# Mutational analysis of a minibinder against a Bacteroidia nuclear pore complex subunit

The target is a Bacteroidia protein annotated as a nuclear pore complex subunit, or possibly one domain of it: MESLLINETPDTPYVHLDHKKGIFDFNGNSIPENVPMFYEPILNWLESYVKNPNRKTVFNFRMKMISSSSSKIFFDILSIVDRIFEKENCIVRVNWYYNVYDDEIREIGLDYKDSLNAPFEIILTDTE

The starting design is a 76-residue minibinder: SEEFELKTPDGTKLKMHLSDDDKITAQIQYKDDDGTIIVHPFTVDADDPEEMEELKELIKKEFGDDVDELIEFLLN

A model of the two together, with the target as the first chain:
């Protein structure tokens, strides 16, 4: 299974789904003009990955802004995380990073943590 | 609103969506030398002639010169 890399734009995050390392990074703004179109390759990739995941998988979210429609899609991504968590011999966790001045991102992360069975850690970052 | 997809024989793919407010949301997707799938999202203001010319040049570069009819269709 190939890795997936999506270049960052002012309105869409950098996304790197590194199949070889099992490290999935999301960084930046998620306010896309066409939310389903942006997230389609990500969700398709993750639906393929969950069928035969690596023994260890780490999701890292370093979000700056998240639109309401993007927030709904993030629930779909996290539903896949829980499906990985349900697999035997699979370790998965989510790291949700927030900047000390960004209460909204922290609050969103807490809501996601409450909805998820998999390990989910809210992490204060040292830099903006 | 309309969606279009173009694909080269080597697997490079362009997806486009024209909204009712004359914005084009696009993704170009290809596989790099390491086998990683690369996606470049971008937007084009269909009312901006310079941005449309840049999109037309990109399509011609990746898909050949016979794309003028597709561009005309996207504007109409």
């Amino acid at each position: 299974m190939e890795s997936l890399l999506i270049n960052e734009t002012p309105d869409t995050p950098y996304v790197h789904l590194d199949h070889k390392k099992g490290i999935f990074d999301f960084n930046g703004n998620s306010i896309p003009e066409n939310v389903p179109m942006f997230y389609e390759p990500i969700l398709n990739w993750l639906e393929s990955y969950v069928k035969n995941p690596n023994r260890k998988t780490v999701f890292n979210f370093r979000m700056k802004m998240i639109s309401s429609s993007s927030s709904k899609i993030f629930f779909d991504i996290l539903s896949i995380v829980d499906r990985i968590f349900e697999k035997e011999n699979c370790i998965v966790r989510v790291n949700w990073y927030y900047n000390v001045y960004d209460d909204e991102i922290r609050e969103i992360g807490l809501d996601y943590k409450d909805s998820l069975n998999a390990p989910f850690e809210i992490i204060l970052t040292d830099t903006e | 609103s309309e969606e279009f997809e173009l694909k080269t024989p080597d697997g490079t793919k362009l997806k486009m969506h024209l909204s009712d407010d004359d914005k084009i949301t696009a993704q170009i997707q290809y596989k790099d030398d390491d086998g990683t799938i690369i996606v470049h999202p971008f937007t084009v203001d269909a009312d901006d002639p310079e941005e449309m010319e840049e999109l037309k040049e990109l399509i011609k570069k990746e898909f050949g010169d016979d794309v003028d009819e597709l561009i005309e269709f996207l504007l109409n």

The site combines an exposed target strand and its flanks (Glu2 to Asn7) with a loop and helix bearing Glu33, Asn34, Met37, Phe38, Glu40 and Pro41. The binder's fourth strand pairs with the target strand through backbone hydrogen bonds from Ile37 and Val39, while its second and third strands face the loop and helix. All structures and binding effects described here are computed predictions, not measurements. Each candidate is made from the best design so far, called the baseline, and compared with it.

## Lys23Ile, Thr25Pro and Gln27Leu

Combining Lys23Ile, Thr25Pro and Gln27Leu on the third strand is predicted to be beneficial. Ile23 reaches target Glu33, where lysine had no lasting partner, and Pro25 adds Glu33 to threonine's contacts with target Asn34 and Met37. Leu27 gives up a hydrogen bond to the target backbone but lies against target Met37, Phe38 and Pro41. Broader nonpolar coverage probably explains the gain, though no mutation is isolated. This candidate becomes the baseline.

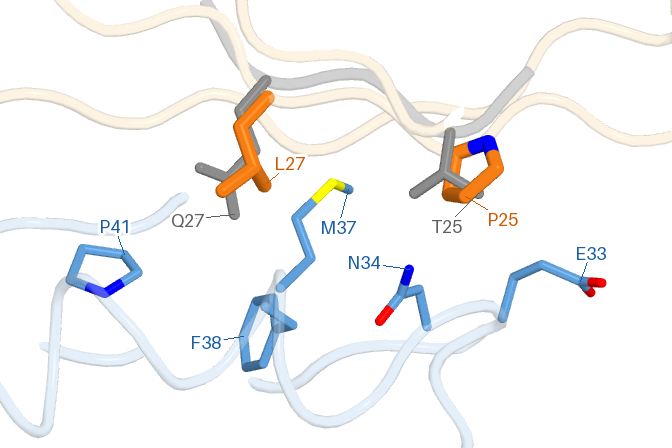
Thr25Pro and Gln27Leu near target Glu33, Asn34, Met37, Phe38 and Pro41, with old side chains gray, new ones orange and target residues blue. Only one of the repeated predictions is pictured each time, with dashes for its possible hydrogen bonds; only those that persist from model to model count as bonds in the text.

## Lys15Arg and Asp21Ile

The candidate with Lys15Arg and Asp21Ile is expected to be a weaker binder and is dropped. On the second strand, arginine preserves lysine's salt bridge to target Glu40. In a loop, Ile21 removes a negative charge near target Glu33 but only grazes that residue. Binder Leu27 loses contact with target Phe38, which may contribute to the decline.

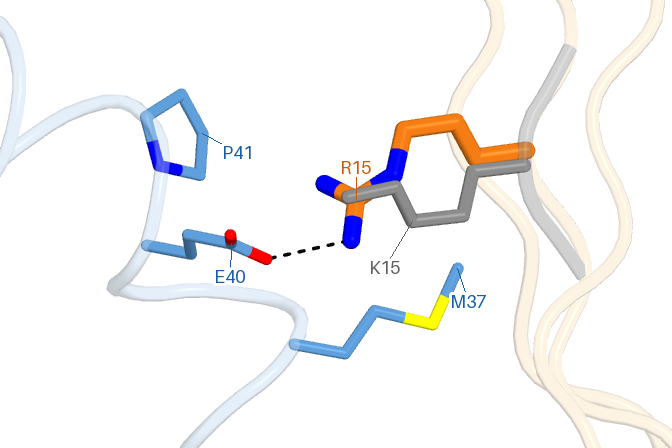
Lys15Arg beside target Met37, Glu40 and Pro41.

## Val39Ile and His40Asn

Val39Ile with His40Asn, both on the fourth strand, is computed to be favorable. Ile39 retains valine's backbone bonds to target Leu5 and Asn7 and its contact with Ile6, and also reaches target Leu4 and Pro41. Asn40, like histidine, hydrogen-bonds to target Asn7. The extra methyl group plausibly fills space between the target's strand and helix, although Asn40 may also contribute. Both mutations join the baseline.

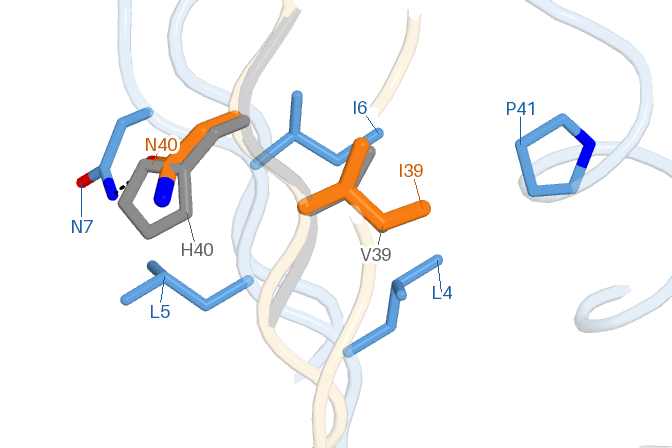
Val39Ile and His40Asn against target Leu4 to Asn7 and Pro41.

## Met16Leu, Asp21Glu and Ile38Val

Met16Leu, Asp21Glu and Ile38Val are predicted to be neutral together, so the baseline stands. Position 16 stays marginal to target Met37, and position 21 has no stable partner. The shorter Val38 loosens contact with target Leu5, apparently at little cost.

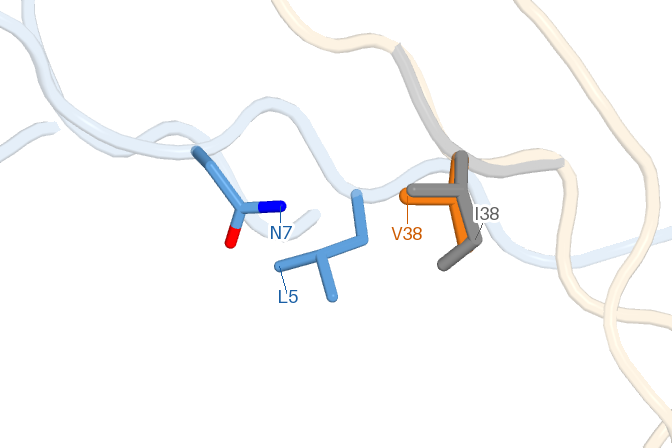
Ile38Val beside target Leu5 and Asn7.

## Pro25Ser, Ile38Leu and Ile39Arg

The set Pro25Ser, Ile38Leu and Ile39Arg is predicted to be severely deleterious and is discarded. The complex cannot be modelled reliably, leaving the new contacts unknown. Placing a charge where Ile39 sat among target Leu4, Ile6 and Pro41 is a likely cause, but the other mutations cannot be cleared.

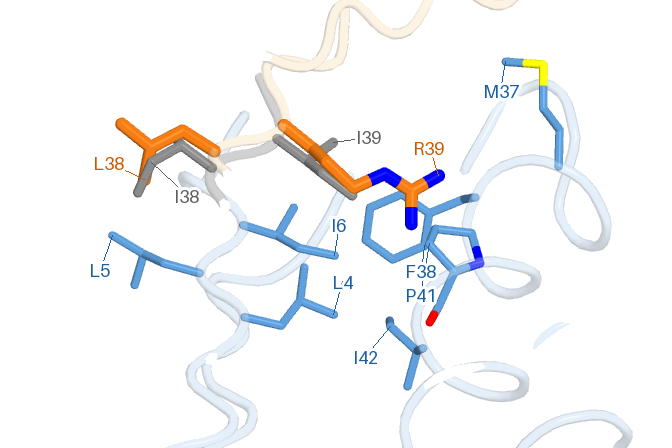
Ile39Arg and Ile38Leu, laid onto the baseline pose, near target Leu4, Leu5, Ile6, Phe38 and Pro41.

## Glu3Asp, Pro25Ala and Ile38Val

Introducing Glu3Asp, Pro25Ala and Ile38Val is predicted to be harmless but leaves the baseline unchanged. On the first strand, Asp3 withdraws a negative charge from near target Glu40. Ala25 keeps only target Glu33 among proline's partners, and binder His17 loses its hydrogen bond to target Asn34. These losses may be minor, or offset by reduced repulsion.

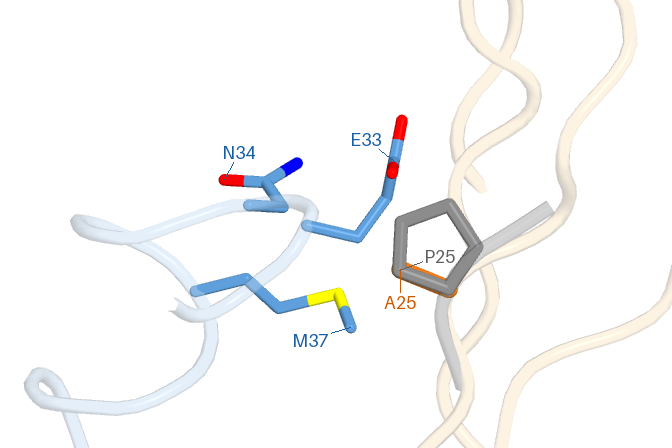
Pro25Ala facing target Glu33, Asn34 and Met37.

## His17Asn and Lys56Ser

His17Asn with Lys56Ser is computed to make little difference and is not retained. Asn17, on the second strand, keeps the hydrogen bond to target Asn34 without the ring's wider contact, suggesting that a smaller polar group suffices. Position 56, in the first helix, remains outside the interface.

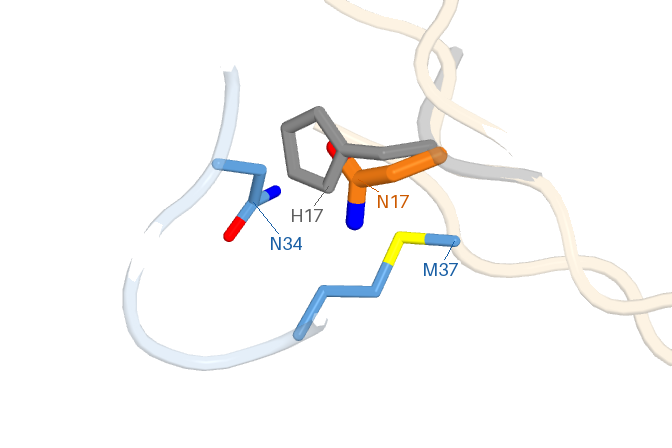
His17Asn near target Asn34 and Met37.

## Lys15Thr, Ile38Val and Val44Met

Together, Lys15Thr, Ile38Val and Val44Met are computed to be highly unfavorable and are rejected. No dependable binding geometry emerges. Threonine cannot reproduce lysine's salt bridge to target Glu40, but that need not be the cause. Val38 was tolerated earlier, and Val44 had no persistent target contact, so the contacts leave the result unexplained.

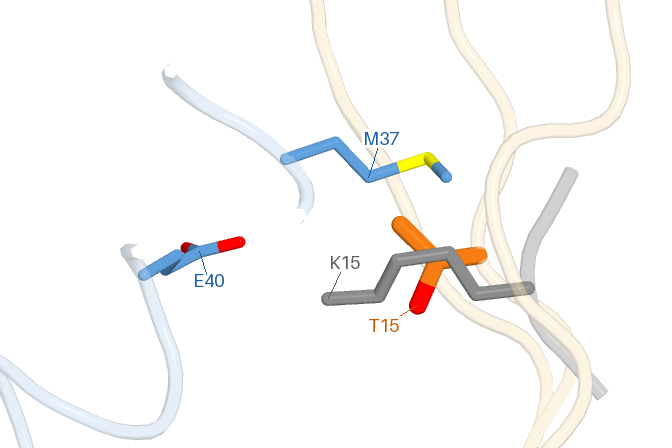
Lys15Thr, superimposed on the baseline pose, beside target Met37 and Glu40.

## Met16Leu and His17Asn

Pairing Met16Leu with His17Asn is predicted to be neutral, and neither is kept. Leu16, like methionine, only brushes target Met37, while Asn17 again preserves histidine's hydrogen bond to target Asn34.

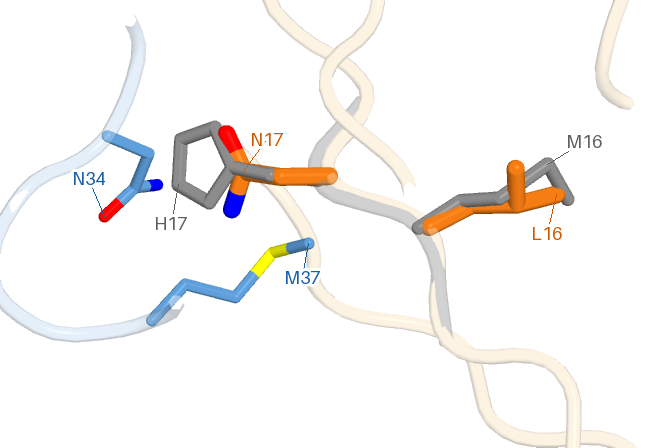
His17Asn and Met16Leu near target Asn34 and Met37.

## Lys15Ser, Ile38Val and Asp66His

With Lys15Ser, Ile38Val and Asp66His, the candidate is expected to bind about as well as the baseline, which stays. Ser15 loses the salt bridge to target Glu40 and most contact with Met37. Val38 again recedes from target Leu5, and position 66, in the second helix, stays clear of the target. The salt bridge thus appears dispensable.

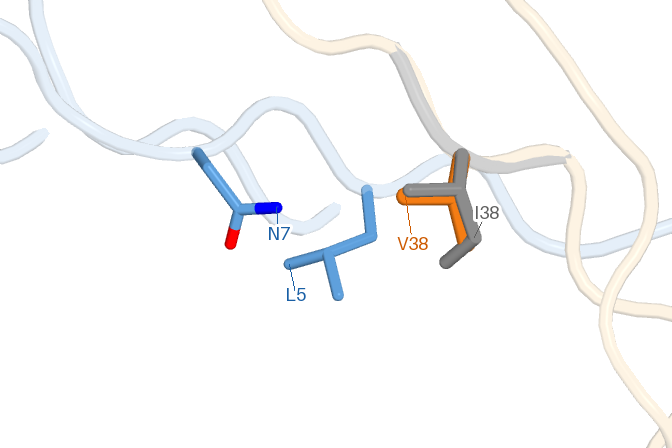
Ile38Val alongside target Leu5 and Asn7.

## Lys61Glu and Gly64Pro

Lys61Glu and Gly64Pro are predicted to be harmless, though not carried forward. These positions, in the first helix and the following loop, engage the target neither before nor after mutation.

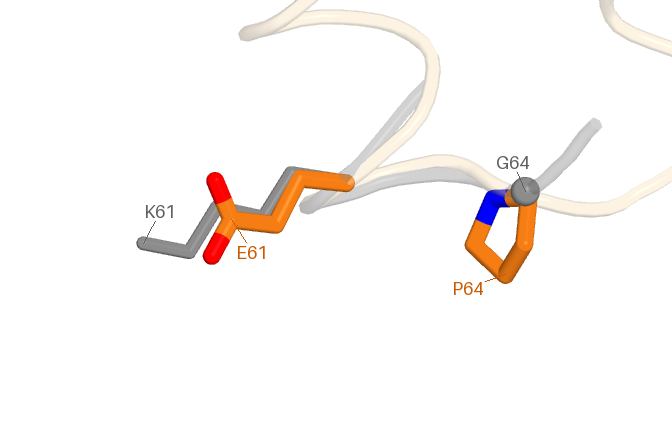
Lys61Glu and Gly64Pro, with no target residue close enough to draw.

## Glu3Met and Thr43Ser

Glu3Met plus Thr43Ser is predicted to be very harmful and is set aside. The binder can no longer be placed with confidence. Previously, Glu3 lay near the like-charged target Glu40, and Thr43, on the fourth strand, only skimmed target Glu33. Neither contact accounts for so large an effect.

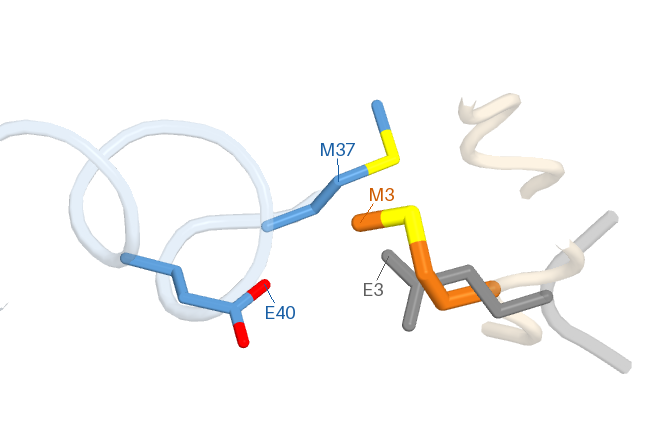
Glu3Met, laid onto the baseline pose, near target Met37 and Glu40.

## Glu3Ile, Pro25Lys and Thr36Asp

A weaker binder is expected from Glu3Ile, Pro25Lys and Thr36Asp, so the baseline remains. Ile3 gains contact with target Asn34 and Met37, while Lys25 trades proline's contacts for a salt bridge to target Asp11. Asp36 hydrogen-bonds to the backbone of target Ser3 but leaves Leu4. Elsewhere, binder His17 exchanges its bond to target Asn34 for contact with Met37, and binder Ile23 and Pro41 lose target Glu33 and Phe38, respectively. The new interactions seem not to repay this wider disturbance.

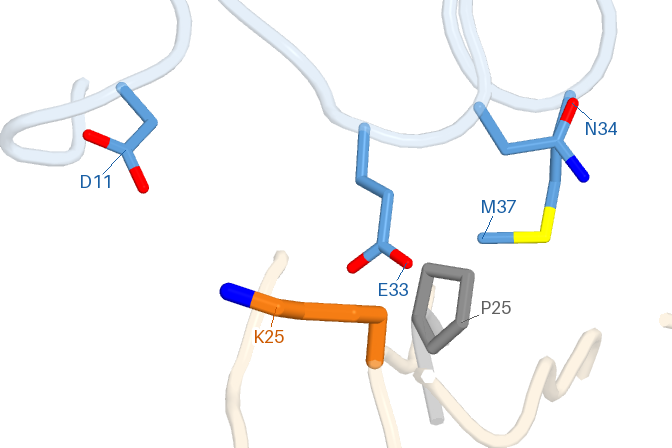
Pro25Lys among target Asp11, Glu33, Asn34 and Met37.

## Glu3Asp and Lys15Val

Glu3Asp with Lys15Val is computed to be neutral and is not adopted. Asp3 here remains near the like charge of target Glu40. Val15 maintains contact with target Met37 without the salt bridge, again suggesting that the charge pair is optional.

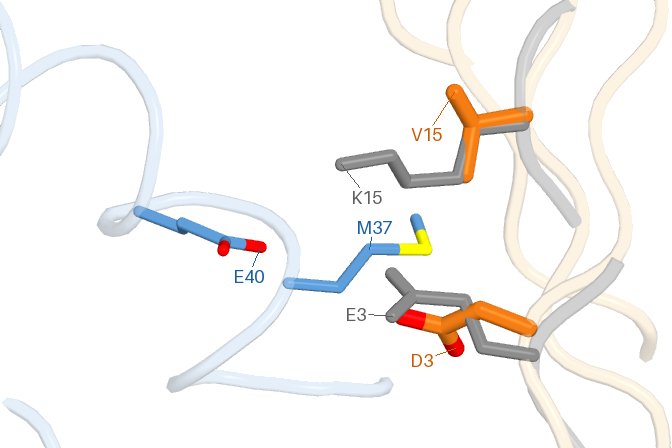
Lys15Val and Glu3Asp beside target Met37 and Glu40.

## Ala26Phe and Pro41Val

The pair Ala26Phe and Pro41Val is predicted to be deleterious and is dropped. Despite its bulk, Phe26 on the third strand remains peripheral to target Met37. On the fourth, binder Pro41 touched target Ile6, Thr9 and Phe38, whereas valine keeps only Phe38. Binder Pro25 also loses target Asn34. Either mutation could be responsible.

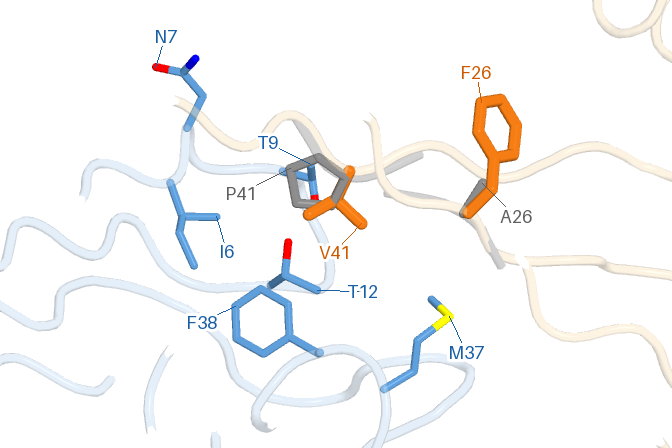
Pro41Val and Ala26Phe near target Ile6, Thr9, Met37 and Phe38.

## Lys15Val, His17Asn and Pro41Val

Lys15Val, His17Asn and Pro41Val are jointly predicted to be neutral, leaving the baseline in place. Val15 lacks the salt bridge, Asn17 makes no hydrogen bond to the target, and Val41 again keeps only target Phe38. Binder Pro25 and Leu27 lose target Met37, while binder Thr43 gains target Glu33. The contacts do not explain this tolerance, but it suggests that Ala26Phe contributed to the preceding decline.

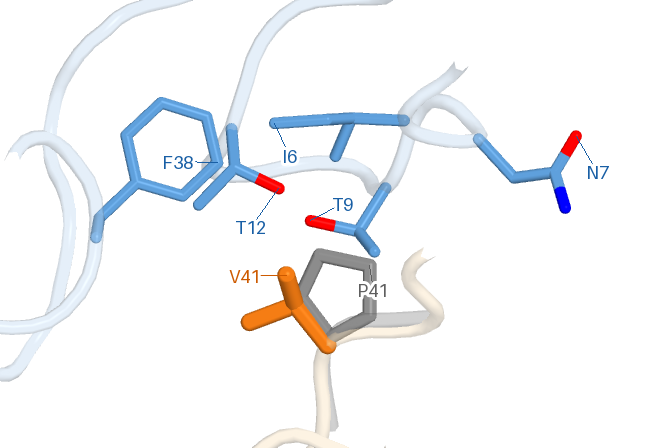
Pro41Val near target Ile6, Asn7, Thr9, Thr12 and Phe38.

## Glu3Val and Ile38Met

Glu3Val and Ile38Met are expected to leave binding about the same and are not retained. Val3 removes the charge near target Glu40 and meets target Met37 as binder Lys15 leaves it, perhaps an even exchange. Met38 rests against target Leu5 as isoleucine did.

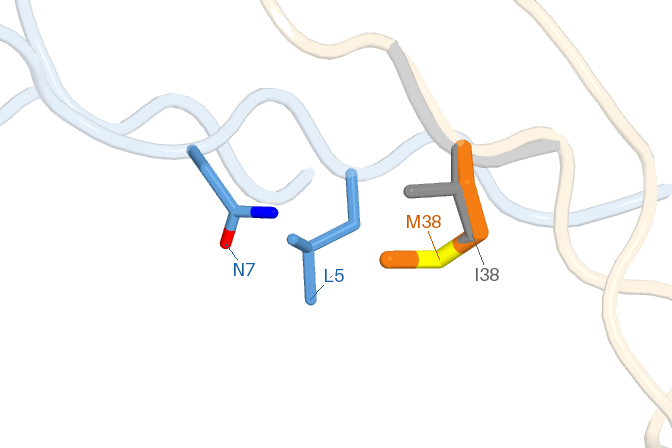
Ile38Met beside target Leu5 and Asn7.

## Ile23Leu and Gly35Thr

Ile23Leu with Gly35Thr is computed to be strongly unfavorable and is rejected. No trustworthy complex is obtained. Ile23 had lain against target Glu33, and Gly35 scarcely reached target Glu2. Losing glycine's flexibility on the fourth strand or isoleucine's β-branching might distort the sheet, but both ideas are conjecture.

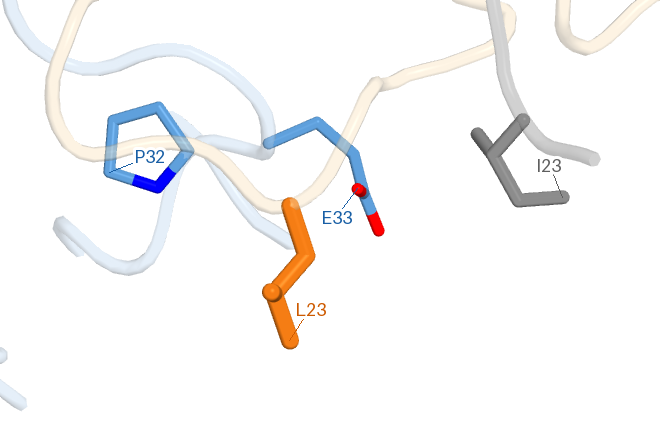
Ile23Leu, superimposed on the baseline pose, beside target Pro32 and Glu33.

## The final design

The best design overall carries Lys23Ile, Thr25Pro, Gln27Leu, Val39Ile and His40Asn. Its interface is confidently modelled, and it is expected to be a stronger binder than the starting design.

Its sequence is: SEEFELKTPDGTKLKMHLSDDDIIPALIQYKDDDGTIIINPFTVDADDPEEMEELKELIKKEFGDDVDELIEFLLN

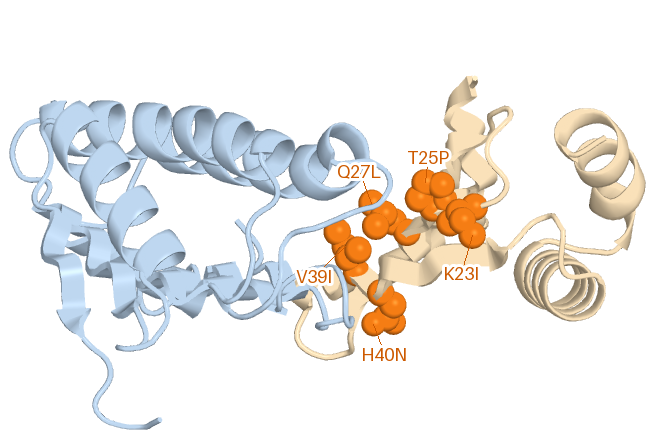
The final complex, with the target pale blue, the binder pale orange and mutated side chains as orange spheres.

The predictions favor a binder that pairs with the target strand through the backbones of Ile37 and Ile39 and covers the neighboring surface with nonpolar side chains. Ile39 spans the target's strand and helix, Leu27 covers the helix's hydrophobic face, and Ile23 and a compact residue at 25 (proline or alanine) meet target Glu33. Binder Pro41 adds contact around target Phe38, while polar residues at 17 and 40 suit target Asn34 and Asn7.

Binder position 38 accepts isoleucine, valine or methionine, and position 15 needs no salt bridge. The predictions argue against long, charged residues at 25 and 39 and bulk at 26, and for caution at 23, 35, 43 and 44, although each warning rests on mutations made in combination.